Our starting design is a 64-residue minibinder that sits against a winged helix-turn-helix transcriptional regulator from Corynebacterium. Nothing here is measured in the laboratory: the structures and the effects on binding are all computed predictions.

Here is the target: MPHSTPTTAELAARLTALEERVSELEHGATTEKTIDAAAAGTVHFSGEVALPMGEVKYQWVRPVDLLIETAWEDSFSRISALAHPLRAQILRHLLRQAASVAELVSAEVVSSAGTAYHHISALETAGWVVKQRGVYSIPPARIVPLLCLIACGENH

And here is the starting binder: MSKLYMQYVLYSVNGKSKLDVDLISGDIVASLAIEIDKNTTADEVEKIVEKFIDEFIEKVRRSQ

The predicted pose of the binder on its target:
Amino acid sequence: MPHSTPTTAELAARLTALEERVSELEHGATTEKTIDAAAAGTVHFSGEVALPMGEVKYQWVRPVDLLIETAWEDSFSRISALAHPLRAQILRHLLRQAASVAELVSAEVVSSAGTAYHHISALETAGWVVKQRGVYSIPPARIVPLLCLIACGENH
Amino acid sequence: MSKLYMQYVLYSVNGKSKLDVDLISGDIVASLAIEIDKNTTADEVEKIVEKFIDEFIEKVRRSQ
Repeated sequence: MPHSTPTTAELAARLTALEERVSELEHGATTEKTIDAAAAGTVHFSGEVALPMGEVKYQWVRPVDLLIETAWEDSFSRISALAHPLRAQILRHLLRQAASVAELVSAEVVSSAGTAYHHISALETAGWVVKQRGVYSIPPARIVPLLCLIACGENH
Repeated sequence: MSKLYMQYVLYSVNGKSKLDVDLISGDIVASLAIEIDKNTTADEVEKIVEKFIDEFIEKVRRSQ
């Protein structure tokens, strides 16, 4: 009897259990090595997202030392592509459903195909959208990072 | 051994399901990608990731 594809929730539970075992291996090592954590620590961000097109579970960790030493120019280049009101409107639509340029115009997300191509090309170059058979979508791995950036931009 | 970190993206979108896992210890990074289809079981995925973790830990310990 063929089985059904496991759910995102079932797999996420299995991954959580494995992650806990990984953490225990560090602490249960036979040596009493100094537990001086990485000097600068870590940044964690995660999300569980359910959207009409599907589900994403995302868990990410960046050692601070590596973040400080990375080439921020590439990161800012990708982030800066988001700093346009029309691009925000395009991305908001794509979070609900993938769309062609014609569909974005028909839904009045953008006023013309020319305007749409300009902005979506910038988003594609920065890696926020991908095109498949004339239809644009947000890569699943970019959904949680995008929403994290929106949340980080909130006034507190 | 440097602290071991595990990060991942698991998704099921537009009929495509995938799991990408990274393991990080200091400067050592390893990545695993699994395409999940209708024939894939949760037990199989867990075993593949478990083996990946075990192999990574062994690799890190040898590099010391």

The binder's first strand pairs, backbone to backbone, with the target strand carrying Glu55, Lys57 and Gln59. The binder's helix lies along a target helix, meeting its hydrophobic Leu11, Leu15, Leu18 and Val22 and forming salt bridges with its Arg14 and Arg21. Each step modifies the best design so far, which we call the reference, and is compared with it.

## Step 1: Position 8

We change Tyr8 to Trp in the binder's first strand, which is predicted to boost binding. Tryptophan keeps tyrosine's contacts with the target's Leu15, Lys57 and Gln59, and adds packing against Ala12 and a hydrogen bond to Glu19. The larger ring, with its NH donor, probably bridges the target's helix and strand more effectively. This becomes the reference.

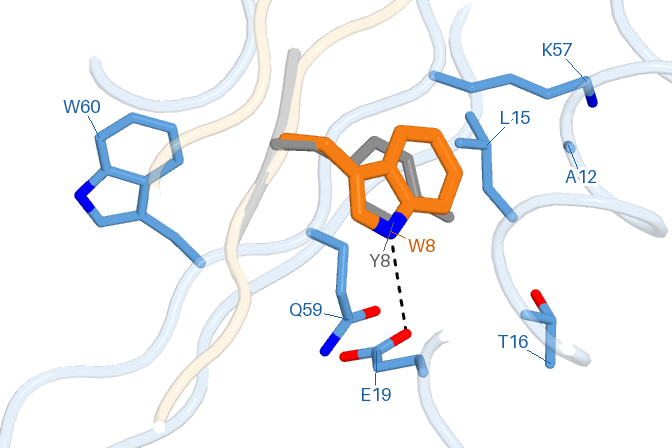
Tyr8 to Trp, with the old side chain gray, the new one orange, and target residues, including Ala12, Leu15 and Glu19, blue. Dashes in these pictures mark polar contacts in a single prediction; a bond that most other predictions lack is treated as absent in the text.

## Step 2: Position 45

In the binder's helix, Val45 to Asp is predicted to diminish binding sharply. Both side chains touch the target's Leu11, but aspartate brings a charge against that hydrocarbon, and the likely cost is stripping water from its carboxylate. Valine stays.

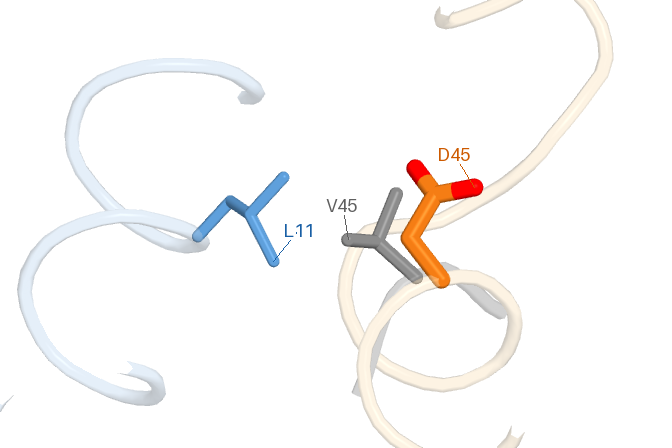
Val45 to Asp beside the target's Leu11.

## Step 3: Position 3

Lys3 to Arg, in the binder's opening loop, leaves predicted binding about the same. Arginine keeps lysine's contact with the target's Glu26 and adds a salt bridge to it, perhaps worth little where water competes. We keep lysine.

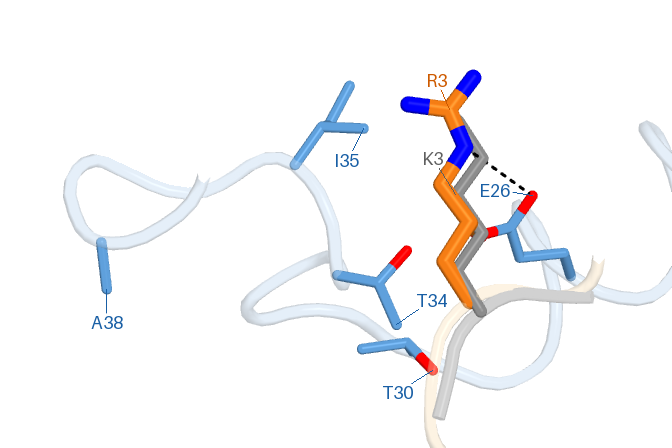
Lys3 to Arg near the target's Glu26, Thr30 and Thr34.

## Step 4: Position 10

Back in the first strand we try Leu10 to Val, and the prediction is a boost in binding. Valine gives up the target's Ala12 but holds its Thr8, Leu11 and backbone bond with Lys57. Meanwhile the binder's Met6 and Val21 reach target Leu15, and its Ile36 reaches target Leu11, although a few other contacts disappear. A compact, strand-favoring residue may let the sheet settle against the target helix. We carry valine forward.

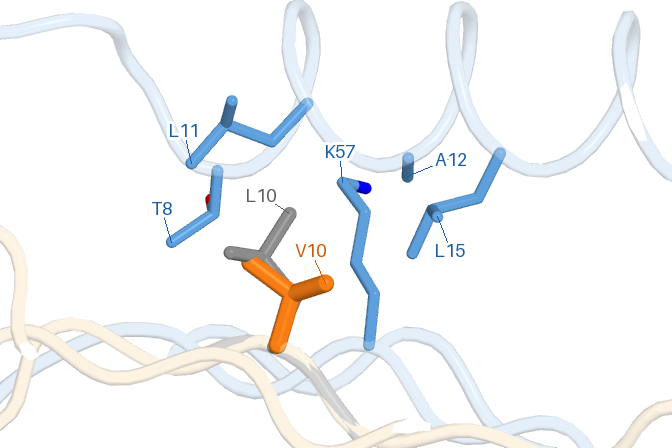
Leu10 to Val among the target's Thr8, Leu11, Ala12 and Lys57.

## Step 5: Positions 6, 14 and 36

Together, Met6 to Ile, Asn14 to Lys and Ile36 to Gln are predicted to diminish binding greatly. In the first strand, residue 6 trades the target's Leu15 for Val22. Loop residue 14 loses its backbone bond to target Met53, and its neighbor Val13 loses its packing. In the third strand, glutamine lets go of target Leu11. The strand pairing may be fraying, but we cannot blame any single substitution. All three are dropped.

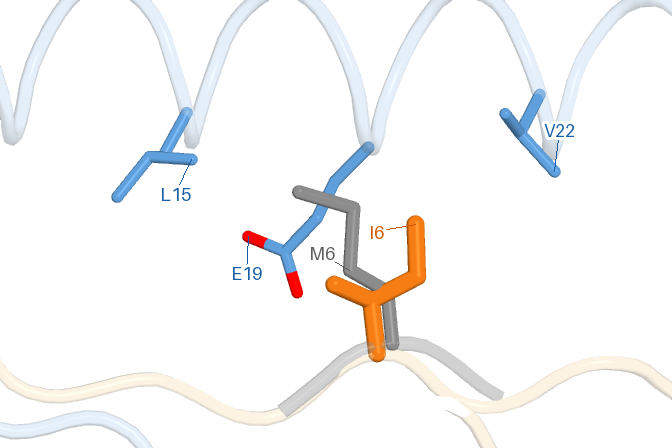
Met6 to Ile with the target's Leu15, Glu19 and Val22.

## Step 6: Position 13

With Val13 to Ile, at the first strand's end, predicted binding hardly moves. Isoleucine adds the target's Glu55 and Val56 to valine's contacts with Met53, Gly54 and Pro140. Valine apparently fills this site well enough, and it remains.

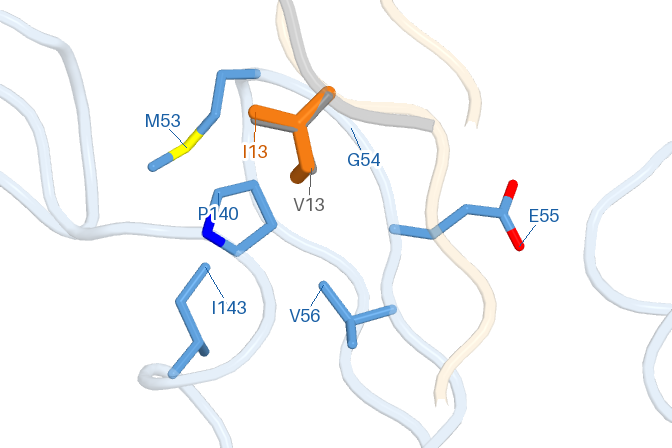
Val13 to Ile beside the target's Met53, Glu55, Val56 and Pro140.

## Step 7: Position 2

Changing Ser2 to His makes no real difference to predicted binding. Serine only grazes the target's Glu26, whereas histidine rests against its Ala37. This part of the opening loop may be too peripheral to matter, and the reference stands.

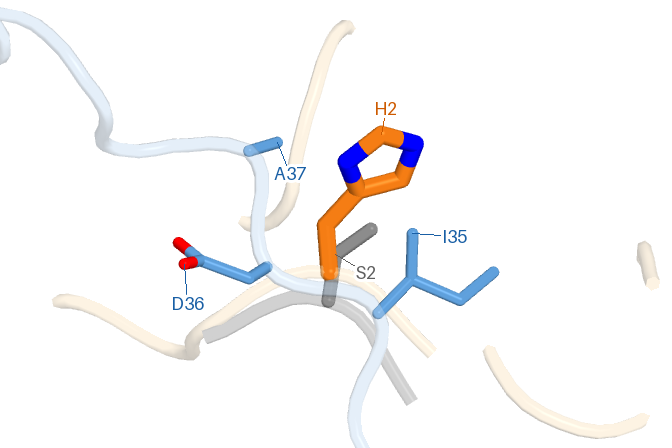
Ser2 to His near the target's Ile35, Asp36 and Ala37.

## Step 8: Positions 10, 22 and 41

Now we combine Val10 to Leu, Asp22 to Glu and Thr41 to Ser, a set predicted to diminish binding. Glu22, in the binder's second strand, gains a salt bridge to target Arg62, while loop residue 41 remains at the fringe. With leucine back, the contacts that binder residues 6, 21 and 36 gained in step 4 vanish. That suggests position 10 contributes, though the other substitutions may too. We keep none.

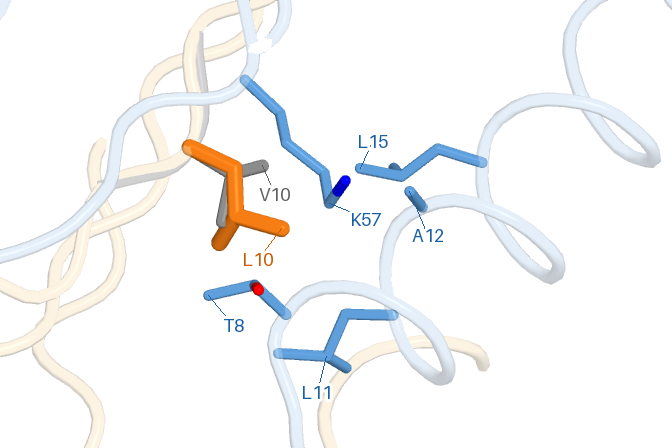
Val10 to Leu with the target's Thr8, Leu11, Ala12 and Leu15.

## Step 9: Positions 4, 12 and 17

Leu4 to Ile, Ser12 to Asn and Ser17 to Met are jointly predicted to boost binding. In the binder's second strand, Ser17 has no lasting partner, whereas methionine lies across the target's Pro6, Thr7 and Thr8. Binder residue 12 preserves its backbone pairing with target Glu55. Loop residue 4 still touches target Val22 but loses a backbone hydrogen bond to target Glu26, which now forms a salt bridge with binder Lys3. The methionine's packing is a plausible cause, but its effect is not isolated. All three enter the reference.

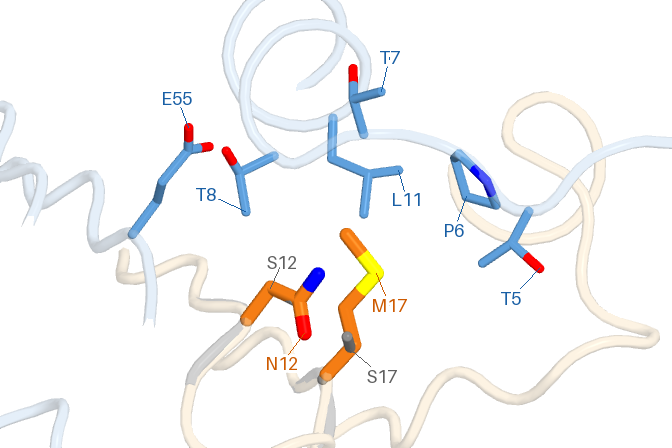
Ser12 to Asn and Ser17 to Met, with the target's Pro6, Thr7, Thr8 and Glu55.

## Step 10: Position 5

Predicted binding holds steady when we change Tyr5 to Leu in the first strand. Either side chain covers the target's Thr42, Val61 and Pro63, so this patch seems not to require an aromatic ring. Tyrosine stays.

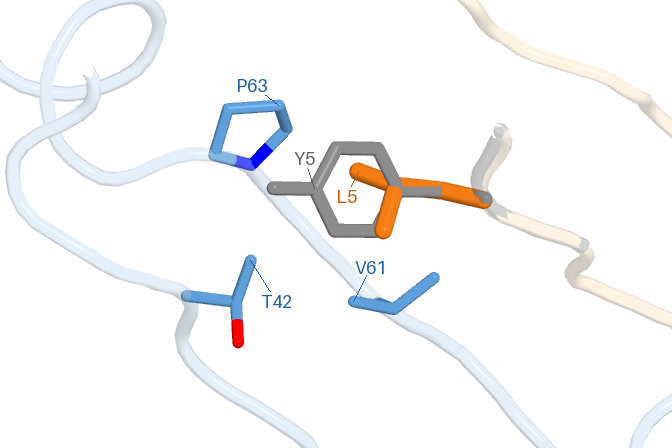
Tyr5 to Leu against the target's Thr42, Val61 and Pro63.

## Step 11: Position 17

Met17 to Leu is predicted to leave binding much as it is. The second-strand side chain keeps the target's Pro6 and exchanges Thr7 and Thr8 for Leu11, so one set of contacts may compensate for another. We retain methionine.

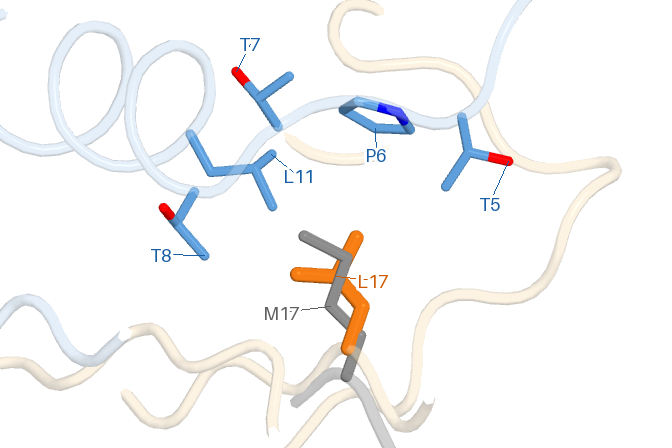
Met17 to Leu near the target's Pro6, Thr7, Thr8 and Leu11.

## Step 12: Position 13 again

We repeat Val13 to Ile on the current reference, with essentially no change in predicted binding. Isoleucine preserves valine's contacts and adds target Val56, reminding us that extra contact need not help. Valine remains.

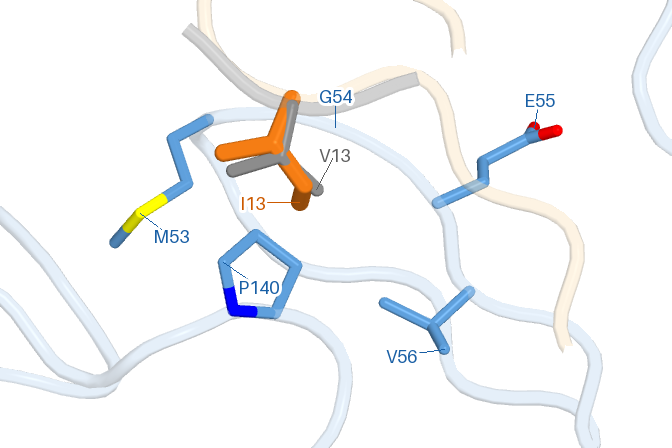
Val13 to Ile among the target's Met53, Gly54, Val56 and Pro140.

## Step 13: Position 1

At the binder's tip, Met1 to Lys has little predicted effect on binding. A backbone hydrogen bond to target Glu32 gives way to a glancing touch on target Ala37. The salt bridge from binder Lys3 to target Glu26 also goes, as it does in step 10, suggesting it is dispensable. The reference is unchanged.

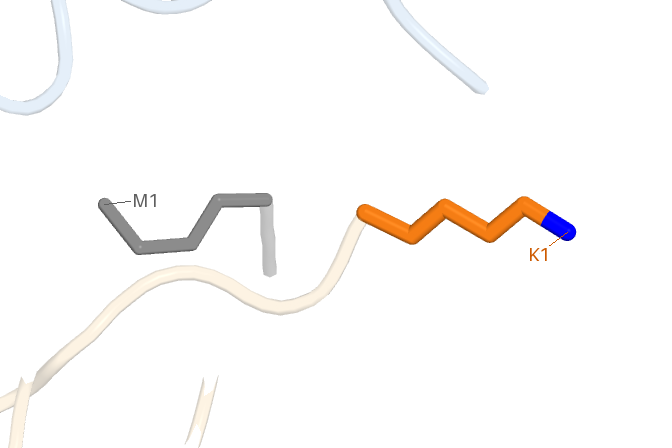
Met1 to Lys, with the old binder overlaid on the new pose and no target residue near enough to draw.

## Step 14: Positions 5, 7 and 50

For Tyr5 to Phe, Gln7 to Phe and Glu50 to His together, the prediction is diminished binding. On the binder's first strand, Phe5 keeps tyrosine's partners, and Phe7 touches target Arg62 as well as Trp60. On its helix, His50 loses glutamate's salt bridge to target Arg21, and Ile53 parts from target Leu18. Removing the negative charge may loosen the helix, though we cannot separate the three effects. We discard the set.

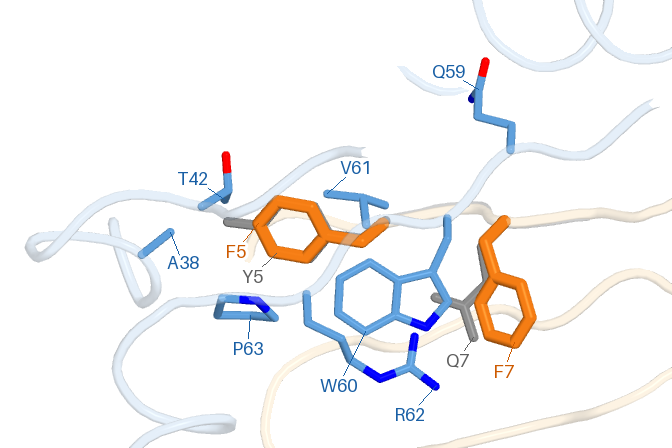
Tyr5 to Phe and Gln7 to Phe, with the target's Thr42, Trp60, Arg62 and Pro63.

## Step 15: Position 39

Asn39 to Gln, in the loop before the binder's helix, is roughly neutral for predicted binding. The backbone hydrogen bond to target His3 disappears, and glutamine finds no stable partner. The target's terminal loop may be too mobile to provide an anchor. We keep asparagine.

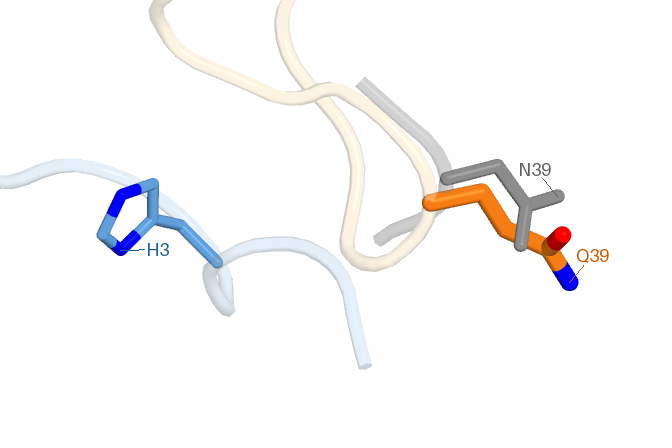
Asn39 to Gln beside the target's His3.

## Step 16: Position 36

In the third strand, Ile36 to Leu leaves predicted binding about level. Leucine holds the target's Pro6 but loses Leu11. The binder's Met17 now reaches that Leu11, possibly making up the difference. Isoleucine stays.

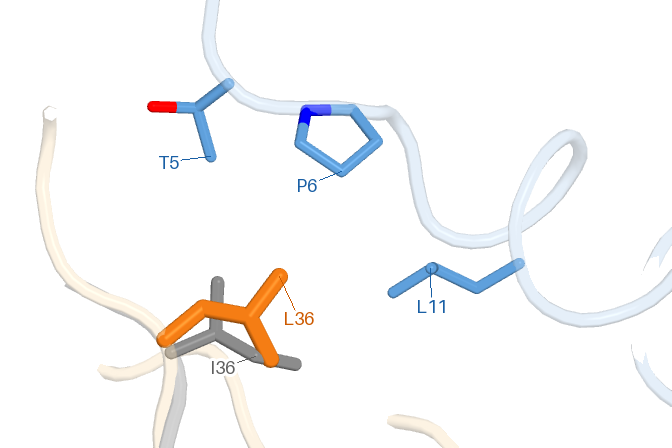
Ile36 to Leu near the target's Thr5, Pro6 and Leu11.

## What the target wants

The best design comes from step 9 and carries Leu4 to Ile, Tyr8 to Trp, Leu10 to Val, Ser12 to Asn and Ser17 to Met. Together they are predicted to boost binding greatly over the start, with a confidently modelled interface.

Here is its sequence: MSKIYMQWVVYNVNGKMKLDVDLISGDIVASLAIEIDKNTTADEVEKIVEKFIDEFIEKVRRSQ

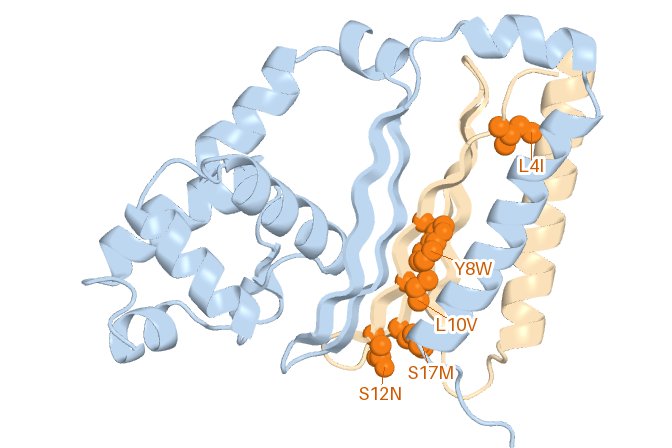
The final complex, with the target pale blue, the binder pale orange and the substituted side chains as orange spheres.

The predictions favor a binder that extends the target's sheet through backbone bonds at binder positions 8, 10, 12 and 14, while covering the target helix's hydrophobic face. They prefer tryptophan at 8, for its bulk and hydrogen bond, and compact valine at 10. Hydrophobic side chains suit binder positions 5, 13, 17 and 36, with some freedom of shape. On the binder's helix, the favored design keeps nonpolar Val45, Val49 and Ile53, with acidic residues facing the target's Arg14 and Arg21.

Extra contacts from the binder's first few residues appear to offer little. The predictions caution against leucine at 10 and, less certainly, against losing the backbone bond at 14 or the acid at 50. Most clearly, they favor keeping a negative charge out of position 45, where the binder meets the target's Leu11.